Editing an antibody Fv against a Serratia immunity protein

The target is a Serratia contact-dependent growth inhibition system immunity protein.

Target sequence: MMQEYPLLDNLMGGYFNQDADLISGSTELEGMIDYYLQGASENLLWGLLEEMNNFQIAHAADLDVAFAERYPSESDVSPVKEFLDIFRQRIKAKLA

Starting Fv, numbered sequentially along each chain: VH: EVQLQESGPSLVKPSQTLSLTCSVTGDSITNGYWSWIRKFPGNKLEYMGYISGDGSTYYHPSLKSRISITRDTSKNQHYLQLSSVTTEDTATYYCANVHKGYWGEGTLVTVSA VL: DIVLTQSPATLSVTPGDSVSLSCRASQSVEDDLHWYQQKSHESPRLLIKYASELESGIPSRFSGSGSGTDFTLSINSVETEDFGMYFCQQSFYPPYTFGGGTKLEIK

The two are predicted to dock like this:
């Protein structure tokens, strides 16, 4: 059964793509994240946390490879674990 | 102040459907994840499932064939239905939002002939 | 399912003692580990979220530490109102799970 990650797909396709610096107005990871968070609802953010955790668990042995295979045309965010850690931290801070 | 209140029958016969209501005040059930959790005799807690603010549901795999969580946003209530109960379903049932630390008072449901 | 194992099952202490309660996860839950207190005839009360963040309104004698698989709840100078059950809970991967609890009781 294929795993679905609609929120993570939208994040990567819509915000962390070839134009990420133009979209966010930032060349820094944290600025790109903060831009995304400005428009995100509480429900979306809880769902995104769950998808990030699910993806990480499903691909624990090959996380960077699996992420690159799913998002081959999007921003290179490797190491993916560090990207997810920073993103989750900022999501949790906003939800607090 | 956010308050969650469980209501429903305290005694259910085996093979029947257990039905509980969670009434929420002070926050909207359209935001966040609204859960049912039960505590068995012996202090074991089991996360049964949730309904999210957008209406999506998650159910514990062991309960998936028997559980339904629904809601009525106009009443700001969500509901648990657990079908085909046995004495092993005797527990104190809580509604909760574990992400925000909100818990109802809990209601003991006894399944007995 | 991610299993959370709490130890000890029971901890008998005198008010004023300092104690530590352990929670071990069967696999990494990162920092998505939370601590609850449940006193007799009350609902669970959130004490610590995300392993170490003290919840608003909770006394500073409570603290949490750990990440990954090994977590500790510490109570510095136990007070009489602290007796009761303590549970850890993970929110990293569904189904979310609870530990079996530690009963903190008066010696």
């Amino acid at each position: 059964m294929m795993q679905e990650y609609p929120l993570l797909d939208n994040l990567m396709g819509g915000y962390f793509n070839q134009d990420a610096d133009l979209i966010s107005g930032s060349t820094e990871l944290e600025g790109m994240i903060d831009y995304y968070l400005q428009g995100a609802s509480e429900n979306l953010l809880w769902g995104l946390l769950e998808e990030m955790n699910n993806f990480q668990i499903a691909h624990a042995a090959d996380l960077d490879v699996a992420f690159a295979e799913r998002y081959p045309s999007e921003s290179d965010v490797s190491p993916v674990k560090e990207f997810l850690d920073i993103f989750r931290q900022r999501i949790k801070a906003k939800l607090a | 102040e956010v308050q969650l209140q469980e209501s429903g029958p305290s005694l259910v016969k085996p093979s029947q459907t257990l039905s509980l209501t969670c009434s929420v005040t002070g926050d909207s059930i359209t935001n966040g994840y609204w859960s049912w959790i039960r505590k068995f005799p012996g202090n074991k807690l089991e996360y049964m499932g949730y309904i999210s603010g957008d209406g999506s549901t998650y159910y514990h795999p062991s309960l998936k064939s028997r559980i339904s969580i629904t809601r009525d946003t106009s009443k700001n209530q969500h509901y648990l239905q657990l079908s085909s109960v046995t004495t092993e379903d005797t527990a104190t049932y809580y509604c909760a939002n574990v992400h925000k630390g909100y818990w109802g008072e809990g209601t003991l449901v006894t399944v007995s002939a | 399912d991610i299993v959370l194992t709490q130890s000890p099952a029971t901890l008998s202490v005198t008010p004023g003692d300092s104690v530590s309660l352990s929670c071990r996860a069967s696999q990494s839950v990162e920092d998505d580990l939370h601590w609850y207190q449940q006193k007799s005839h009350e609902s669970p009360r959130l004490l610590i979220k995300y392993a170490s963040e003290l919840e608003s309104g909770i006394p500073s004698r409570f603290s949490g530490s750990g990440s990954g698989t090994d977590f500790t709840l510490s109570i510095n100078s136990v007070e009489t109102e602290d007796f009761g059950m303590y549970f850890c809970q993970q929110s990293f991967y569904p189904p979310y799970t609870f530990g079996g609890g530690t009963k903190l009781e008066i010696k």

Every structure and binding outcome here is computed rather than measured.

In round 1, introduce VH N31L and what you get is essentially no shift in predicted binding. In CDR-H1, VH Asn31 only grazes target Glu42 and Asn43. Leucine rests against Glu42, and VH Tyr33 gains contact with target Glu50, to no evident benefit. The starting design remains the parent sequence, the best so far and the basis for further edits.

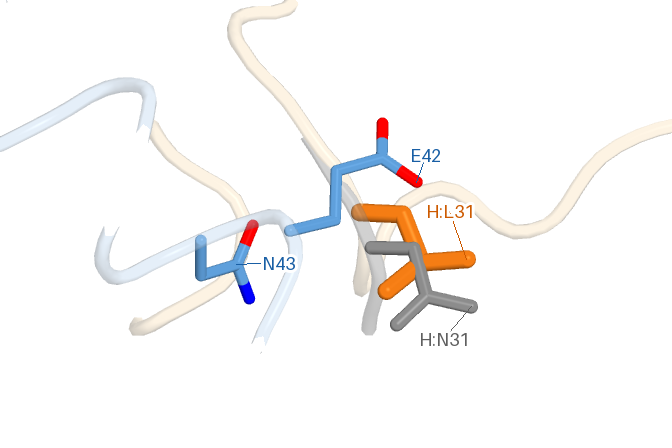
VH N31L by target Glu42 and Asn43, with the old side chain gray, the new one orange and target residues blue. Throughout, dashed lines are the polar contacts of just the one model drawn; some don't hold up in repeat predictions, and the text doesn't count them.

Introduced into the parent sequence in round 2, VH N31D + VH Y33V + VL F92Y produces a large loss in predicted binding. VH Asp31 puts a negative charge near target Glu42, while VH Val33 meets target Trp46 without an aromatic ring. Either could outweigh the new hydrogen bond from VL Tyr92, in CDR-L3, to target Gln56.

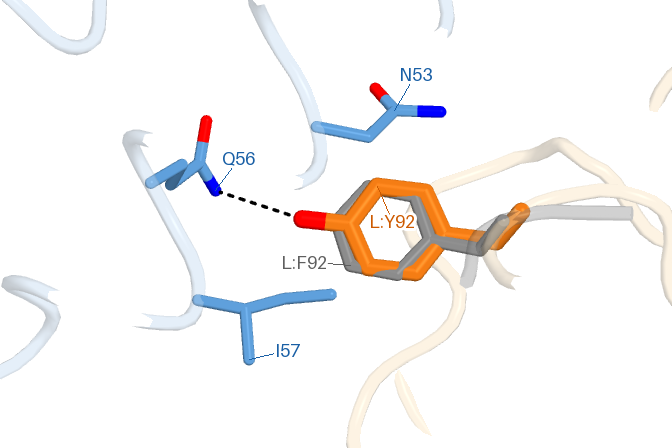
VL F92Y with target Asn53, Gln56 and Ile57.

For VH H99M + VL Y50L, in round 3, the predicted effect is strongly unfavorable. The edits remove rings in CDR-H3 and CDR-L2 that lie against target Trp46 and Lys92, respectively. The variant cannot be placed reliably, so its contacts are unknown.

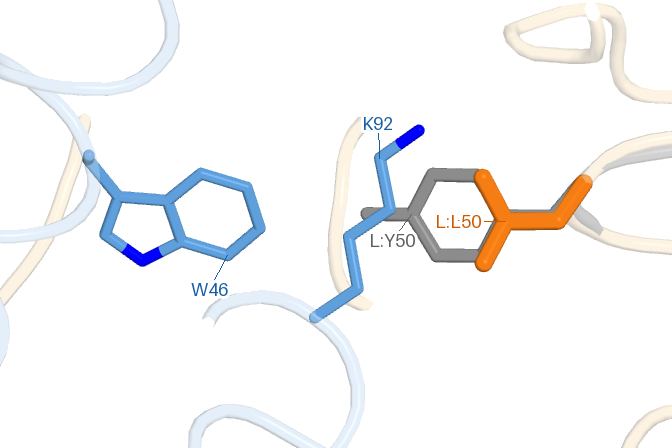
VL Y50L overlaid on the parent's pose, with target Trp46 and Lys92.

In round 4, predicted binding under VH N31L + VL S91T is improved, and both edits join the parent sequence. VH Leu31 again rests on target Glu42. Since that edit alone was neutral, VL Thr91 in CDR-L3 appears to matter, by itself or in combination. Like the serine before it, it only brushes target Asn53, so contacts do not explain the gain.

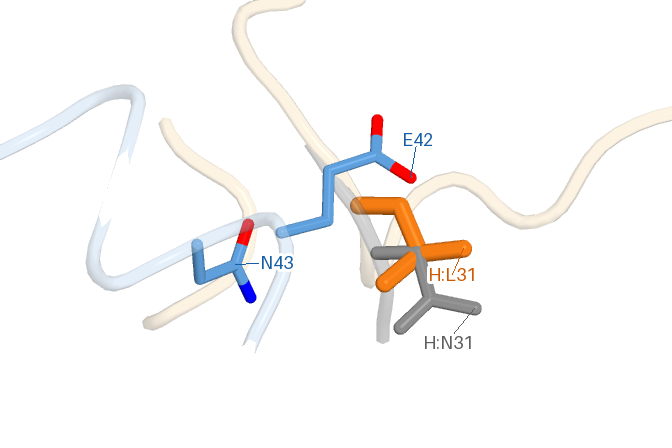
VH N31L with target Glu42 and Asn43.

Carrying VH Y33F in round 5, the Fv is predicted to bind more weakly than the parent sequence. VH Tyr33 now lies against target Trp46 and hydrogen-bonds to target Glu50. Phenylalanine touches both but has no polar group, which may make it a poorer neighbor for the carboxylate.

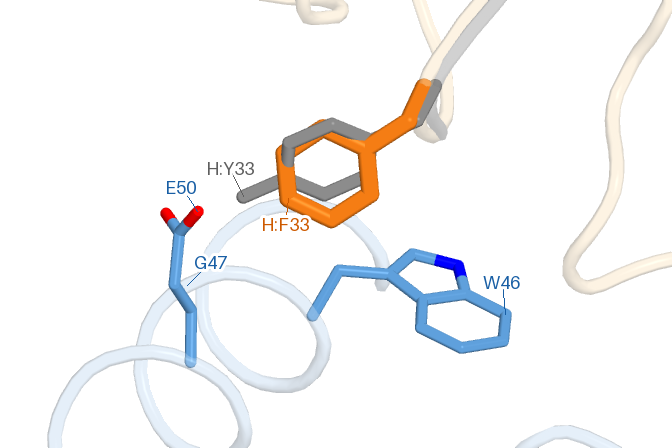
VH Y33F with target Trp46, Gly47 and Glu50.

In round 6, introduce VL F92Y alone and you get about the same predicted binding. Either ring sits against target Asn53 and Ile57, and the backbone hydrogen bond to Asn53 persists. The hydroxyl seems to add nothing, and the edit is not kept.

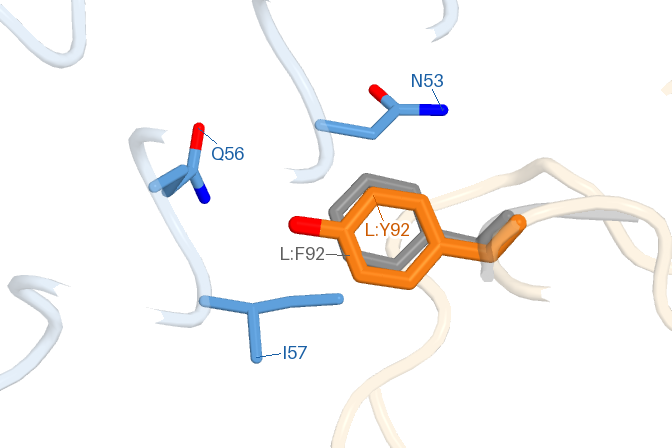
VL F92Y with target Asn53, Gln56 and Ile57.

Introduced in round 7, VL D32F produces a gain in predicted binding and enters the parent sequence. This CDR-L1 position trades a salt bridge with target Lys92 for packing against target Leu49, Asn53 and Arg88. A ring can cover leucine and the long arginine side chain, which plausibly repays the lost charge pair, especially as VL Asp31 still pairs with that lysine.

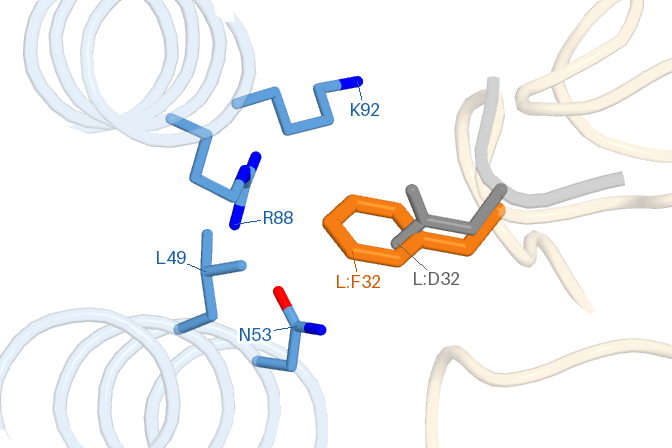
VL D32F with target Leu49, Asn53, Arg88 and Lys92.

For VH G53P + VL F32L + VL Y93S, in round 8, the computed effect is highly unfavorable. Proline constrains CDR-H2 near target Asn43, while the VL edits remove the newly added ring and another that lies on target Asn54 and Ile57. No dependable model of the complex emerges, and the blame cannot be divided.

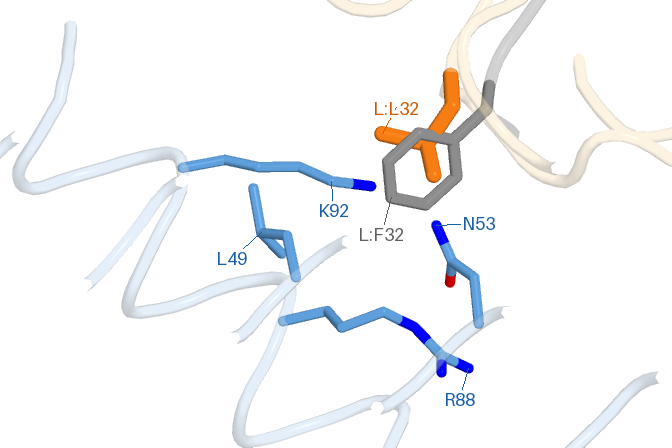
VL F32L with target Leu49, Asn53, Arg88 and Lys92.

In round 9, modelled binding under VH G53L is impaired. Glycine hardly reaches target Asn43, whereas leucine presses against it. More contact is not always useful: this loop may need glycine's small size or backbone freedom.

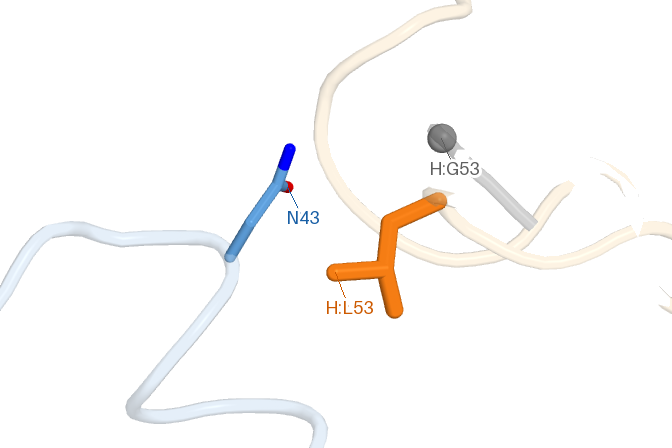
VH G53L with target Asn43.

Carrying VL D31A + VL F92L in round 10, the Fv is expected to be a far weaker binder. Alanine cannot reproduce the aspartate's salt bridge to target Lys92 or its hydrogen bond to target Gln89, and leucine replaces the ring on target Asn53 and Ile57. Either loss could matter, but the variant's placement is uncertain.

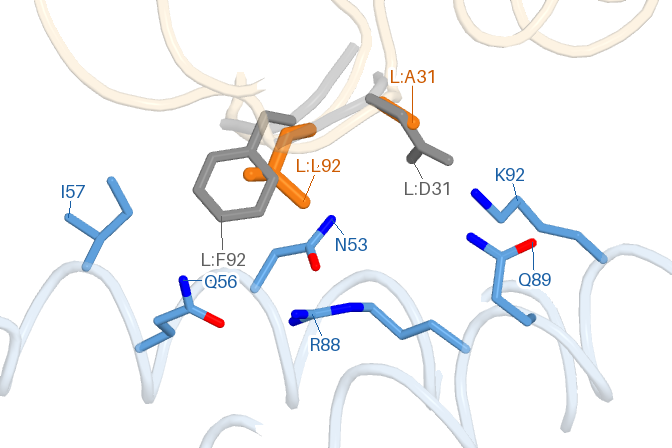
VL D31A + VL F92L overlaid on the parent's pose, with target Asn53, Gln56, Ile57, Arg88, Gln89 and Lys92.

In round 11, introduce VH Y33W + VL Y50L and you get a steep decline in predicted binding. VH Trp33 spreads over target Asn43, Trp46 and Gly47 but gives up tyrosine's contacts with target Glu50. VH Leu31 comes away from target Glu42, and VH Lys100 from target Trp46, suggesting a disturbed fit. VL Leu50 still meets target Lys92, now joined by VL Phe32. Neither edit can be singled out.

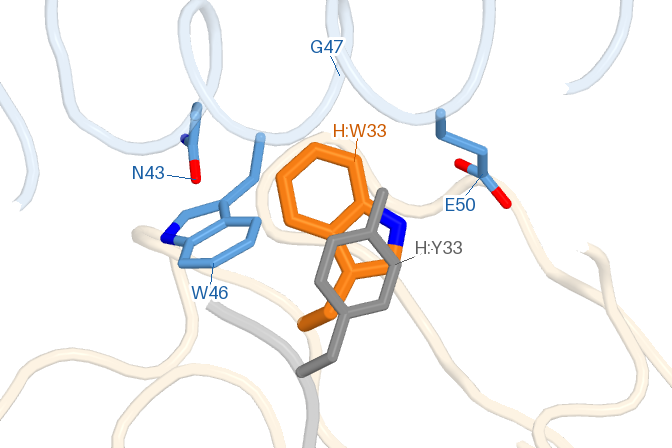
VH Y33W with target Asn43, Trp46, Gly47 and Glu50.

Introduced in round 12, VH S56N + VH V98I + VL Y93G produces a predicted gain, and all three edits pass into the parent sequence. Neither VH position, in CDR-H2 and CDR-H3 respectively, contacts the target consistently before or after, and VL Gly93 surrenders most of tyrosine's contact with target Asn54 and Ile57. Elsewhere, VH Asp54 gains packing and a hydrogen bond with target Asn43, and VH Tyr50 settles against target Glu50, while VH Leu31 and VH Lys100 lose their packing. The loops may be reseating, though which edit helps is unresolved.

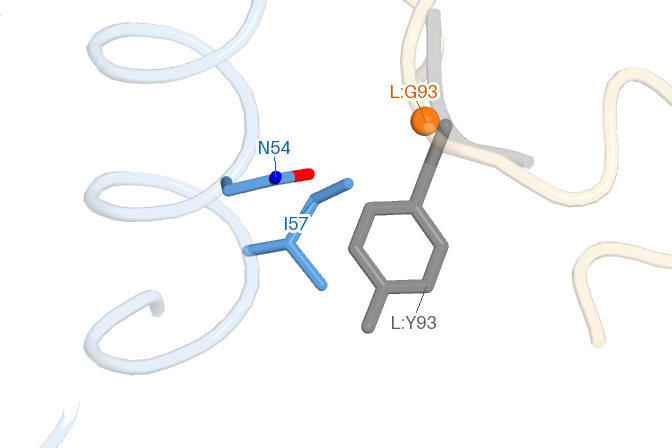
VL Y93G with target Asn54 and Ile57.

For VH Y33H, in round 13, the predicted effect is roughly neutral, and tyrosine stays. Histidine keeps the contact with target Trp46 without the hydrogen bond to target Glu50, so that bond looks dispensable here. Taken with round 5, this suggests that a modest ring with some polarity suits the position.

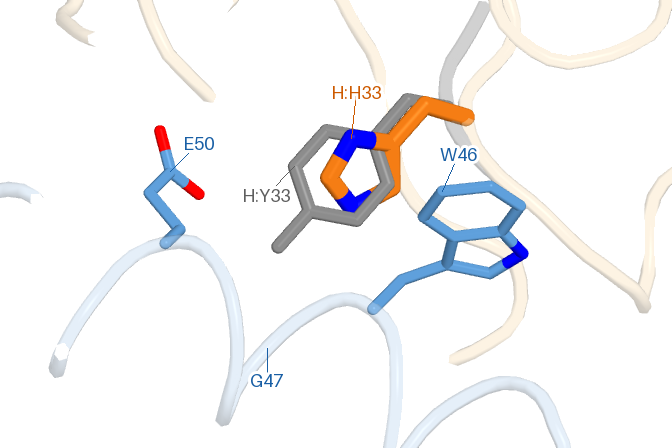
VH Y33H with target Trp46, Gly47 and Glu50.

In round 14, predicted binding under VH Y50W + VL F32K + VL F92L is severely impaired. The edits remove a hydroxyl that bonds to target Glu50 and two interface rings, and may bring a positive charge near target Arg88. Without a trustworthy structure, these remain only possible causes.

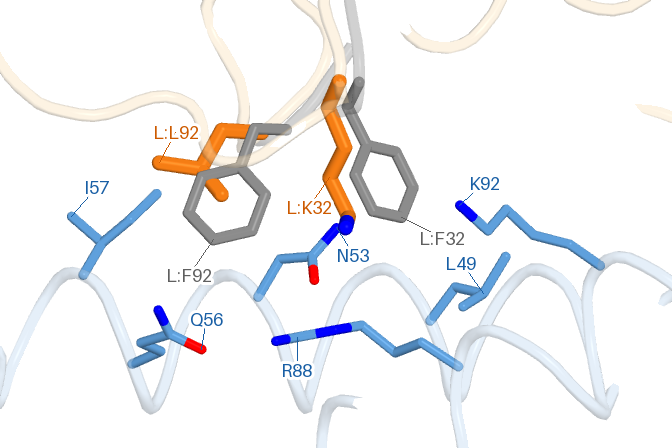
VL F32K + VL F92L overlaid on the parent's pose, with target Leu49, Asn53, Gln56, Ile57, Arg88 and Lys92.

Carrying VH H99Y + VL P94Y in round 15, the Fv is predicted to bind much more weakly. VH Tyr99 still meets target Trp46, and VL Tyr94 adds a hydrogen bond to target Glu50, which proline only leaned on. However, VL Phe32 loses target Leu49 and VL Phe92 loses target Gln56. Extra bulk or a reshaped CDR-L3 may be displacing those rings.

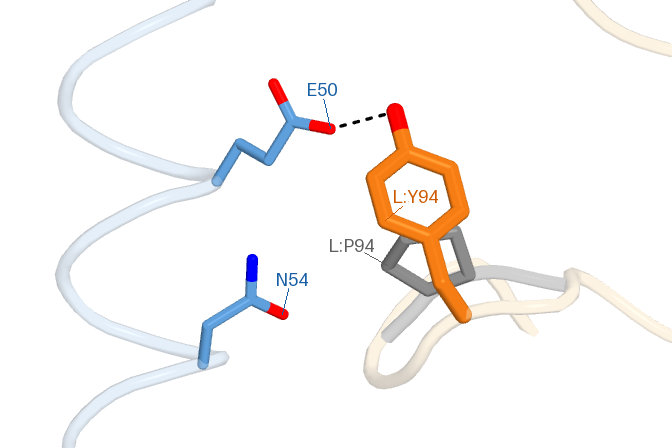
VL P94Y with target Glu50 and Asn54.

In round 16, introduce VL Y50F + VL Y96T and you get a decline in computed binding. VL Phe50 keeps target Lys92 and adds target Trp46, but VL Thr96, in CDR-L3, loses tyrosine's hydrogen bond to target Glu50, probably for lack of reach. VL Pro94 also slips from that glutamate to target Asn54. New contacts, including a salt bridge from VL Glu30 to target Arg88, apparently do not compensate.

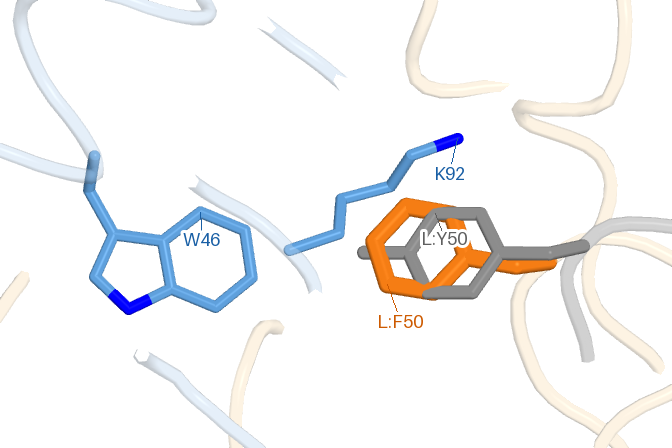
VL Y50F with target Trp46 and Lys92.

Introduced in round 17, VL F32N produces a large loss in predicted binding. Asparagine hydrogen-bonds to target Lys92 but abandons the packing on target Leu49 and Arg88. VL Glu30 pairs with that arginine, while VL Phe92 loses target Gln56. As in round 7, covering this patch seems worth more than a polar link to the lysine.

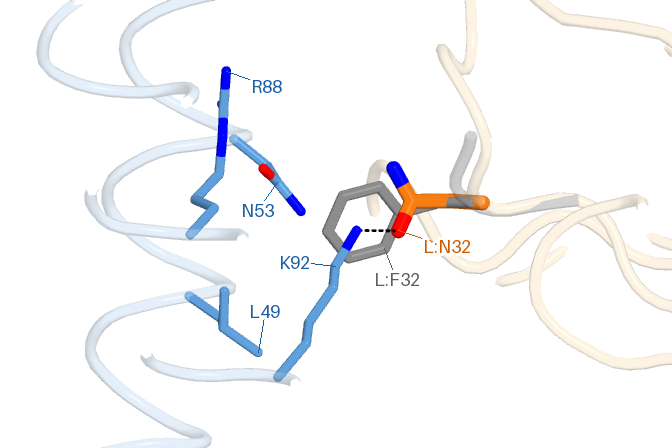
VL F32N with target Leu49, Asn53, Arg88 and Lys92.

The best design is that of round 12, predicted to bind far better than the start. It carries VH N31L + VH S56N + VH V98I + VL D32F + VL S91T + VL Y93G.

Final Fv: VH: EVQLQESGPSLVKPSQTLSLTCSVTGDSITLGYWSWIRKFPGNKLEYMGYISGDGNTYYHPSLKSRISITRDTSKNQHYLQLSSVTTEDTATYYCANIHKGYWGEGTLVTVSA VL: DIVLTQSPATLSVTPGDSVSLSCRASQSVEDFLHWYQQKSHESPRLLIKYASELESGIPSRFSGSGSGTDFTLSINSVETEDFGMYFCQQTFGPPYTFGGGTKLEIK

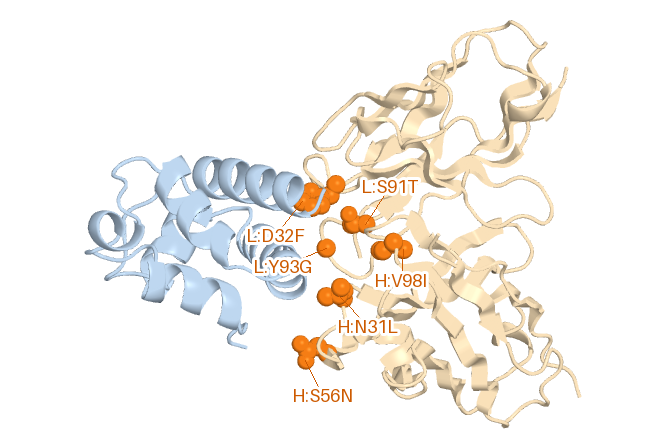
The final complex, with the target pale blue, the binder pale orange and side chains that differ from the start as orange spheres.

Against this target, the predictions most clearly favor phenylalanine at VL 32, covering target Leu49 and Arg88. They also favor keeping the rings along the target's helical face: VL Phe92 or tyrosine on Asn53 and Ile57, and VH His99 with VH Tyr33 or histidine on Trp46. In the confidently modelled final interface, target Glu50 accepts hydrogen bonds from VH Tyr33, VH Tyr50 and VL Tyr96, with VL Pro94 alongside. Target Asn43 bonds to VH Asp54 and the CDR-H1 backbone. Complementary charges pair VH Lys100 with target Glu42, VL Glu30 with target Lys81, and VL Asp31 with target Lys92, against which VL Tyr50 also rests. Many of these positions were never varied alone, so their individual worth is uncertain.

The predictions disfavor a small polar residue at VL 32, phenylalanine at VH 33, bulk in place of VH Gly53, and replacing several contacting rings at once. They reward an added contact inconsistently, so judge each one by what happens to the packing around it.